Client: The target is the DUF732 domain-containing protein from Mycobacteroides abscessus: MIRSITAAVVLALAFSPKAFADALDDQFVEHLRSVGIKVADSHMLVGNTAKTVCQMSQMGYGRAILVGAVQQDYPEYSDQTAGRFVSVAINNYCPS

The starting minibinder is: MIMASYEIKDNKLSYELVAGDYRLKGETPVKDPDLPPEEVAEIIEKKGAKFYKRMKMKDKDPSKKNHEPKLDEKTGVLFMSQAYLEKLAQ

Predicted starting complex, target first:
Amino acid sequence: MIRSITAAVVLALAFSPKAFADALDDQFVEHLRSVGIKVADSHMLVGNTAKTVCQMSQMGYGRAILVGAVQQDYPEYSDQTAGRFVSVAINNYCPS
Amino acid sequence: MIMASYEIKDNKLSYELVAGDYRLKGETPVKDPDLPPEEVAEIIEKKGAKFYKRMKMKDKDPSKKNHEPKLDEKTGVLFMSQAYLEKLAQ
């Protein structure tokens, strides 16, 4: 009979909110790098900028404003690079 | 980055801070509905620094980028960089 042990293993495999959030930020940074965007900041801070962009997008702010928001944290990004960042951020963090 | 939206009405500066997965609304009394933009920004930046501390982001090295916050009076939006807020939160 496989009962309480199986239930305990399932609970032990449940992701903590912090560990899950860290993994999403790591995946986001890999995605940014795969499209040629340099990432020199910590993954958590880059992820925070991207999540804020997603919230702003859901609130109805237009793309030009989202680009400017990214450049507030990363002024070294060109308009084109920040635009790519916006697109990747929305893809990775916004609900579909 | 922390985005703040704000409105001044009935001797109150009402604001909403948005960062990452978090939102925080607040109000502070103001005597003059025509506060200069610099004073509005200063008030909201202090609230932003407190909000930043609550998000427990302090153990990251601050970015060397020190962008001054941008306030757009027409839209009522203020952008505050993570590097700027980390400096204020110290």

Consultant: Every structure here is computed, and every verdict on binding comes from assessing those predictions rather than from measurement.

Client: What do K70R and T75N do to the starting binder?

Consultant: The modelled interface improves greatly, and this variant becomes the baseline. K70, on the binder's fourth strand, only grazes target Q72, whereas R70 hydrogen-bonds to the backbone of target G68. Arginine's longer reach and extra donors plausibly help. In a nearby loop, N75 brushes target I65, where threonine made no lasting contact. The two mutations arrive together, so neither gets sole credit.

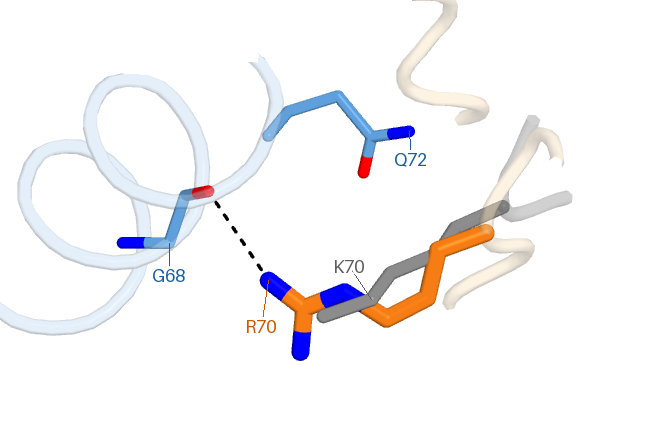
K70R beside target G68 and Q72, with the old side chain gray, the new one orange and target residues blue. Here and below, any dashes link polar atoms that lie close in one sampled model; a bond that most other predictions lack is treated as absent in the text.

Client: How about R23L, D59R and H67Y?

Consultant: That variant ranks lower. On the third strand, R23 hydrogen-bonds to target Q55 and lies against target M59; leucine cannot make that bond and only skims Q55. Loop residue R59 still meets target L45 and removes a possible repulsion from target D41, while Y67 loses the histidine's faint contacts. New contacts elsewhere apparently fail to compensate.

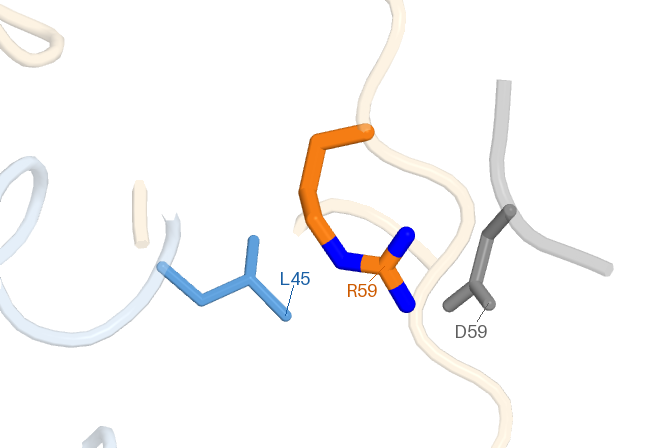
D59R near target L45, with the old binder superimposed on the new pose.

Client: And K58Y, R70Q and F79I?

Consultant: The ranking falls sharply, and the binder can no longer be placed reliably. In the baseline, F79 on the fifth strand rests against target M56, I65, A69 and Q72, a largely nonpolar patch that a smaller, branched isoleucine may fill poorly. The arginine bonding to target G68 goes too, as does K58, which only grazes target M44.

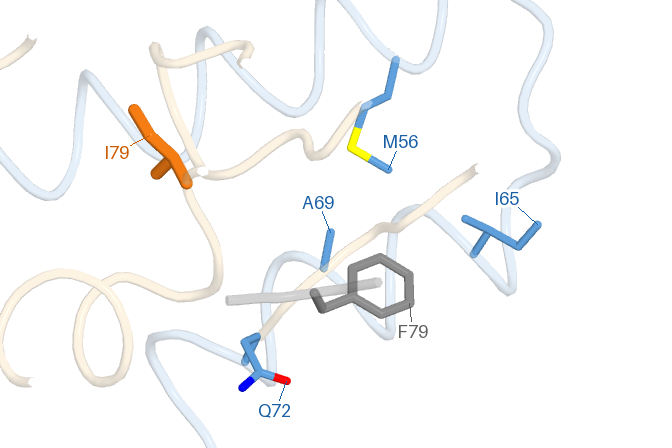
F79I overlaid on the earlier pose, with target M56, I65, A69 and Q72.

Client: What happens with K65T, R70T and F79M?

Consultant: This variant is predicted to bind far more weakly, with no dependable docking arrangement. Threonine cannot reproduce the salt bridge from binder K65 to target D41, and at position 70 it is probably too short to reach target G68. Methionine keeps position 79 hydrophobic but lacks the flat ring. Any of these could matter.

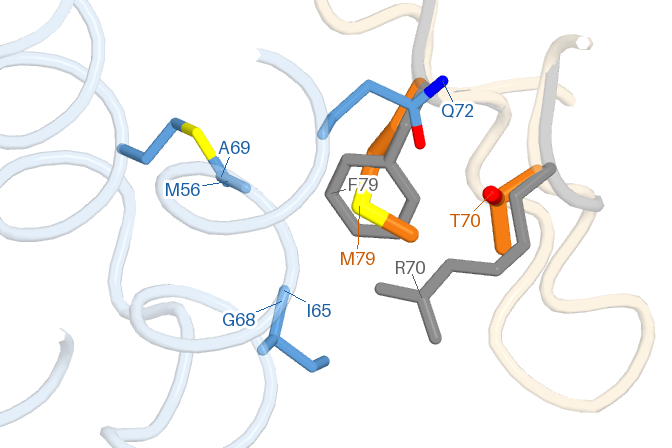
F79M and R70T overlaid on the earlier pose, with target M56, I65, G68, A69 and Q72.

Client: What about R70N with V77I?

Consultant: The modelled interface deteriorates badly, leaving the binder's position uncertain. V77, on the fifth strand, sits against target Y61, and isoleucine adds just one carbon there. I suspect the shortening of R70 more, though crowding at position 77 remains possible.

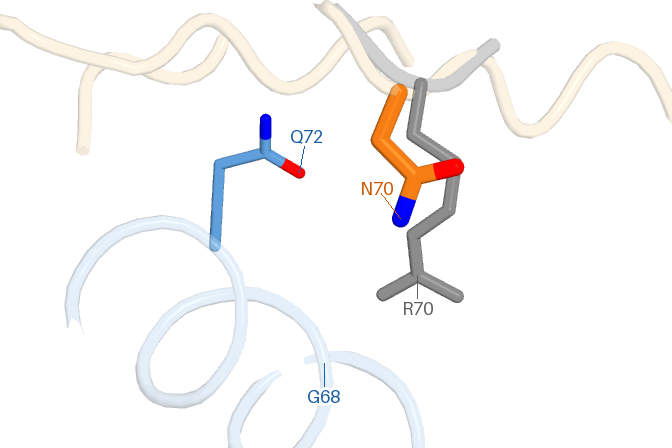
R70N overlaid on the earlier pose, near target G68 and Q72.

Client: How does V18I with R70E fare?

Consultant: It ranks lower, and the binder settles differently. V18, on the second strand, contacts target Q55 and M59, but I18 only brushes Q55. E70 loses touch with the target, consistent with a carboxylate being unable to donate a hydrogen bond to a backbone carbonyl. Binder M3 also leaves target M56 and M59, despite new contacts elsewhere.

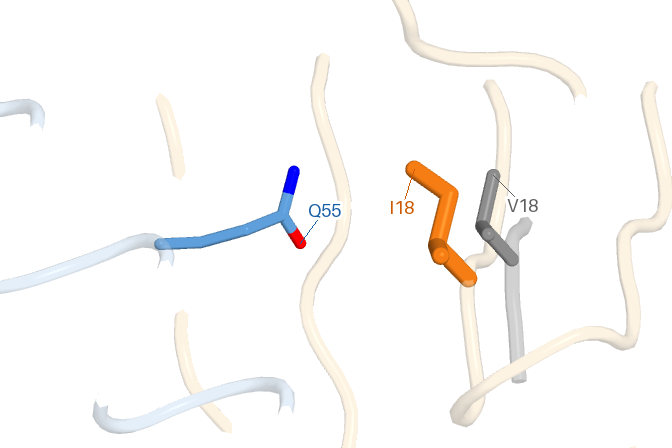
V18I near target Q55, with the old binder superimposed on the new pose.

Client: What comes of P62N and Q82Y?

Consultant: The variant is predicted to bind more tightly, so both mutations join the baseline. Q82, in the binder's second helix, leans on target L45. Tyrosine keeps that contact and adds a hydrogen bond to target N48, so a ring with a polar tip seems suited to this mixed surface. Loop residue N62 lightly meets L45, unlike the proline. Other contacts change as well, and the gain belongs to the pair.

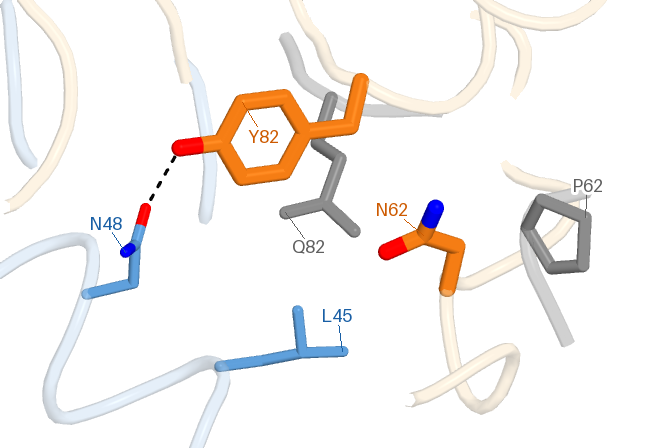
Q82Y and P62N with target L45 and N48.

Client: And G48A, K64S and S81G?

Consultant: This one ranks higher and becomes the baseline, although the contacts don't explain why. Binder positions 48 and 64 stay clear of the target before and after. S81 skims target Q72 and D73, while G81 skims only Q72. Alanine might steady the first helix, since it favors helices more than glycine does, but that is conjecture.

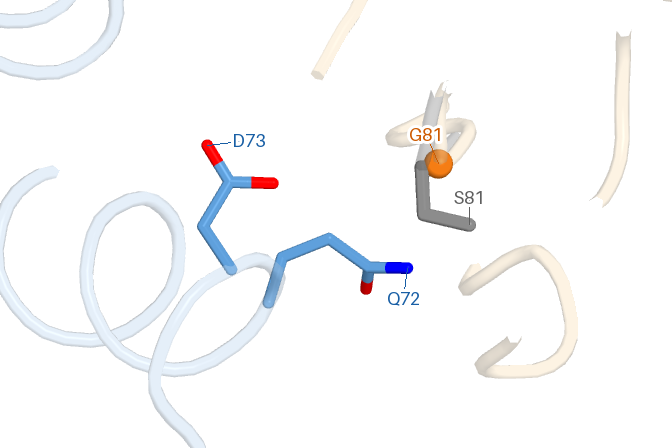
S81G beside target Q72 and D73.

Client: What do D21Q and E68Q do?

Consultant: Predicted binding is much weaker, and no trustworthy placement emerges. Each mutation removes a negative charge from a binder loop. D21 forms a salt bridge with target K51, which neutral glutamine cannot preserve. E68 bonds to target Q72 through its backbone, which glutamine could in principle still do, making the lost salt bridge the likelier cause.

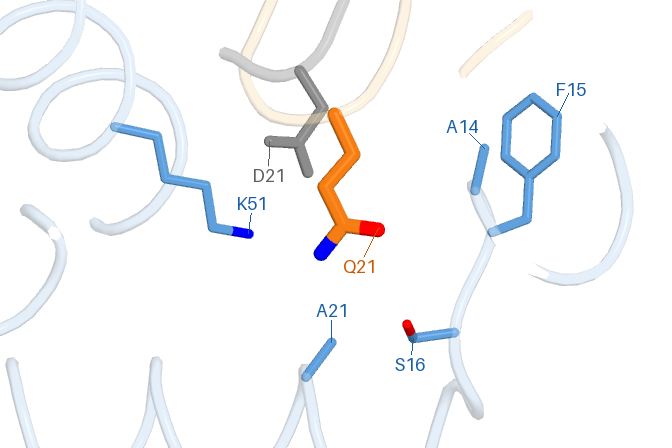
D21Q with target A14, F15, S16, A21 and K51.

Client: How about E68R and R70A?

Consultant: The modelled interface deteriorates severely, with the binder's location left in doubt. R70 both hydrogen-bonds to target G68 and lies against it, and alanine is too small to replace it. E68R also reverses a charge beside the backbone bond to target Q72, so an arginine two positions earlier does not appear to compensate.

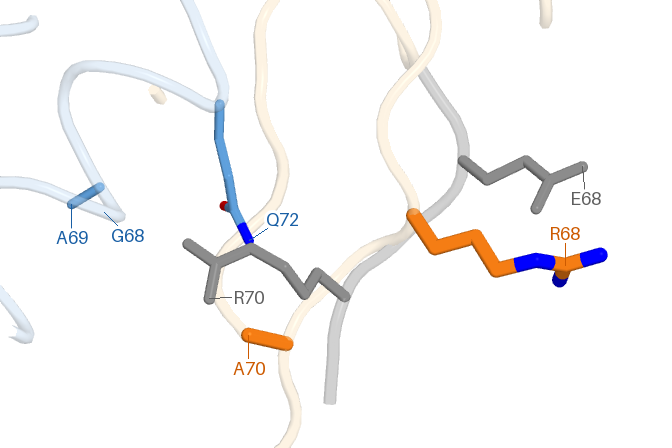
R70A and E68R with target G68, A69 and Q72.

Client: What about A19P with F79I?

Consultant: It ranks far lower and lacks a credible bound arrangement. A19 only grazes target N48 and T52, but it lies in the second strand, where proline removes a backbone donor and may distort the sheet. Meanwhile, position 79 loses the ring that covers target M56, A69 and Q72.

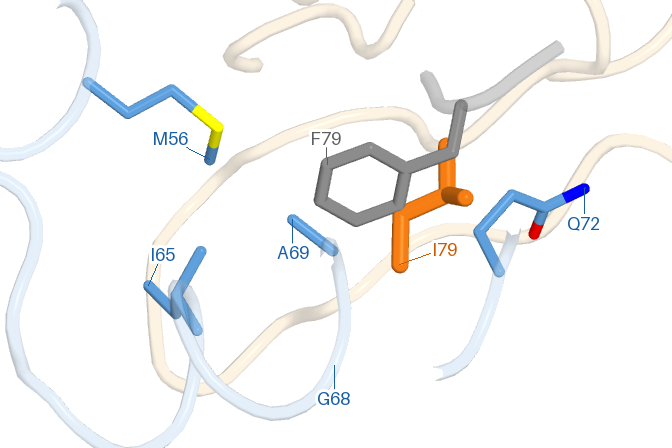
F79I overlaid on the earlier pose, with target M56, I65, G68, A69 and Q72.

Client: And F79I with M80P?

Consultant: Again the prediction is for much weaker binding, without a reliable placement. Binder M80 has only a glancing contact with target Q72, but proline could bend the strand carrying position 79. Every variant replacing F79 fares badly, though each carries another plausible culprit.

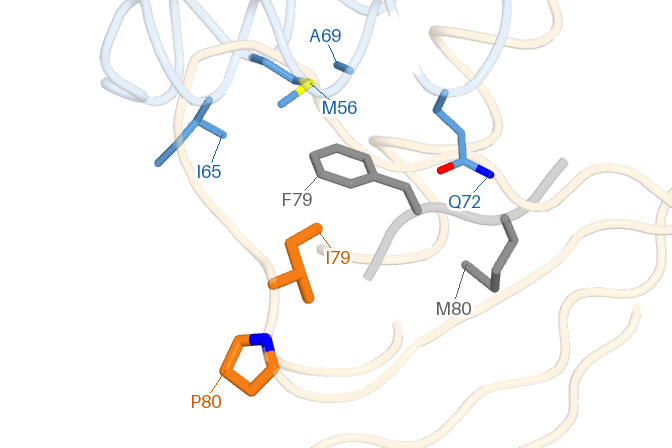
F79I and M80P overlaid on the earlier pose, with target M56, I65, A69 and Q72.

Client: What happens with K58R, D59N and G76P?

Consultant: The ranking drops steeply and the binder repositions. D59 hydrogen-bonds to target S42 and rests on L45; N59 does neither. K58 sits near target K18, another positive charge, while R58 has no persistent partner. P76 loses glycine's light touch on target Y61 and may strain the fifth strand. Binder M1 also parts from target D73, and M3 from target M56.

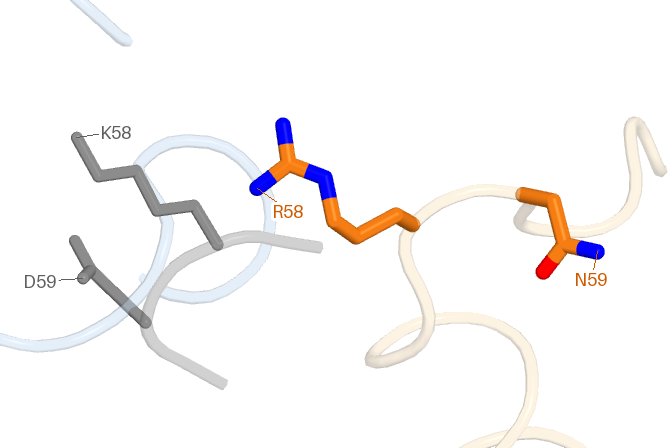
D59N and K58R, with the old binder superimposed on the new pose and no target residue close enough to draw.

Client: How do R70M and G76D fare?

Consultant: The modelled interface deteriorates markedly, and the binder moves in a similar way. Methionine is long but lacks arginine's donors; M70 leaves target G68 and merely brushes Q72. D76 has no lasting contact, and binder R23 loses its bond to target Q55. Both this variant and the previous one replace G76, hinting that the strand may need glycine's flexibility.

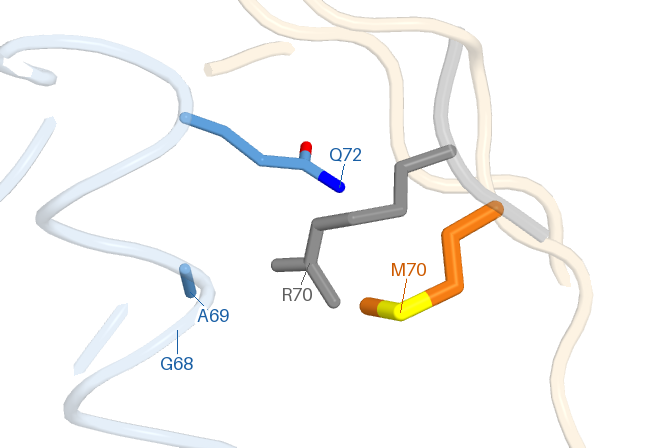
R70M with target G68, A69 and Q72.

Client: What about D59N with E68N?

Consultant: This variant is predicted to bind more weakly. N68 keeps the backbone bond to target Q72, but N59 again loses target S42 and L45, suggesting that aspartate's charge helps hold this loop in place. Binder K65 also slips off target D73 and Y74, so the cost may extend beyond position 59.

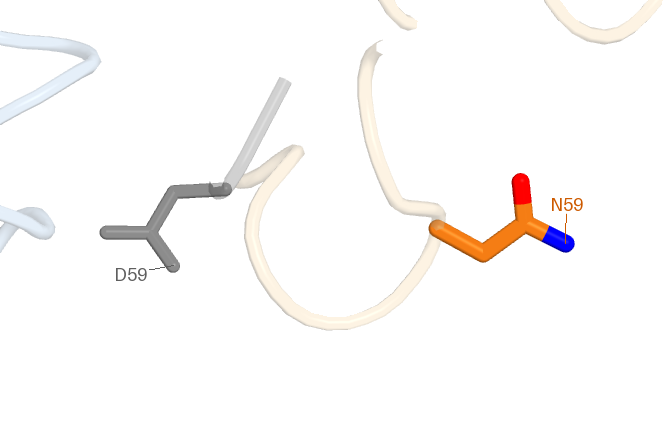
D59N, with the old binder superimposed on the new pose and no target residue near enough to show.

Client: And K58S with V77M?

Consultant: It ranks much lower, and the prediction cannot settle where the binder sits. Serine should relieve any repulsion between binder K58 and target K18, so suspicion falls on the longer methionine replacing V77 against target Y61. That fits the variant containing V77I, although neither mutation appears alone.

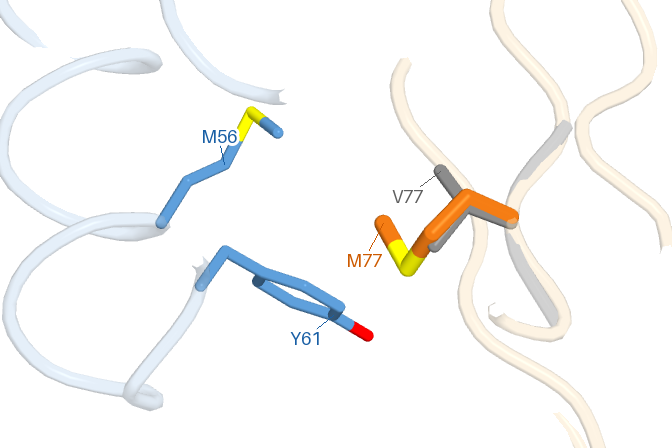
V77M overlaid on the earlier pose, with target M56 and Y61.

Client: Which design comes out best overall?

Consultant: The one combining K70R, T75N, P62N, Q82Y, G48A, K64S and S81G. It ranks far above the start and has a confidently predicted interface.

Its sequence is: MIMASYEIKDNKLSYELVAGDYRLKGETPVKDPDLPPEEVAEIIEKKAAKFYKRMKMKDKDNSSKNHEPRLDEKNGVLFMGYAYLEKLAQ

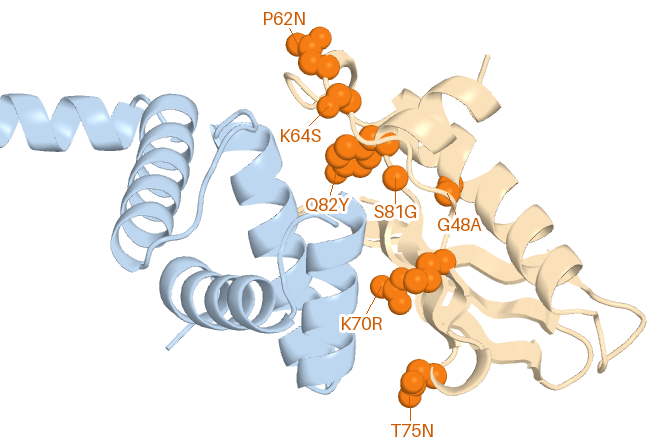
The final complex, with the target pale blue, the binder pale orange and side chains differing from the start as orange spheres.

Client: So what does this target want from a binder?

Consultant: The predictions favor nonpolar cover over its helical face: binder M1 against target T52 and A69, M3 against M56 and M59, the F79 ring against M56, A69 and Q72, and a compact V77 against Y61.

Around that, they favor well-placed polar groups. Binder R70 offers a long donor to the backbone of target G68, D21 pairs with target K51, R23 bonds to target Q55, and D59 bonds to target S42. Binder Y82 supplies both a ring for target L45 and a hydrogen bond to N48.

They disfavor replacing R70, F79 or G76, enlarging V77, neutralizing D21 or D59, and putting proline into the strands. Since every variant changes several residues, these preferences are inferences from combinations, best supported at the repeatedly varied positions 70 and 79.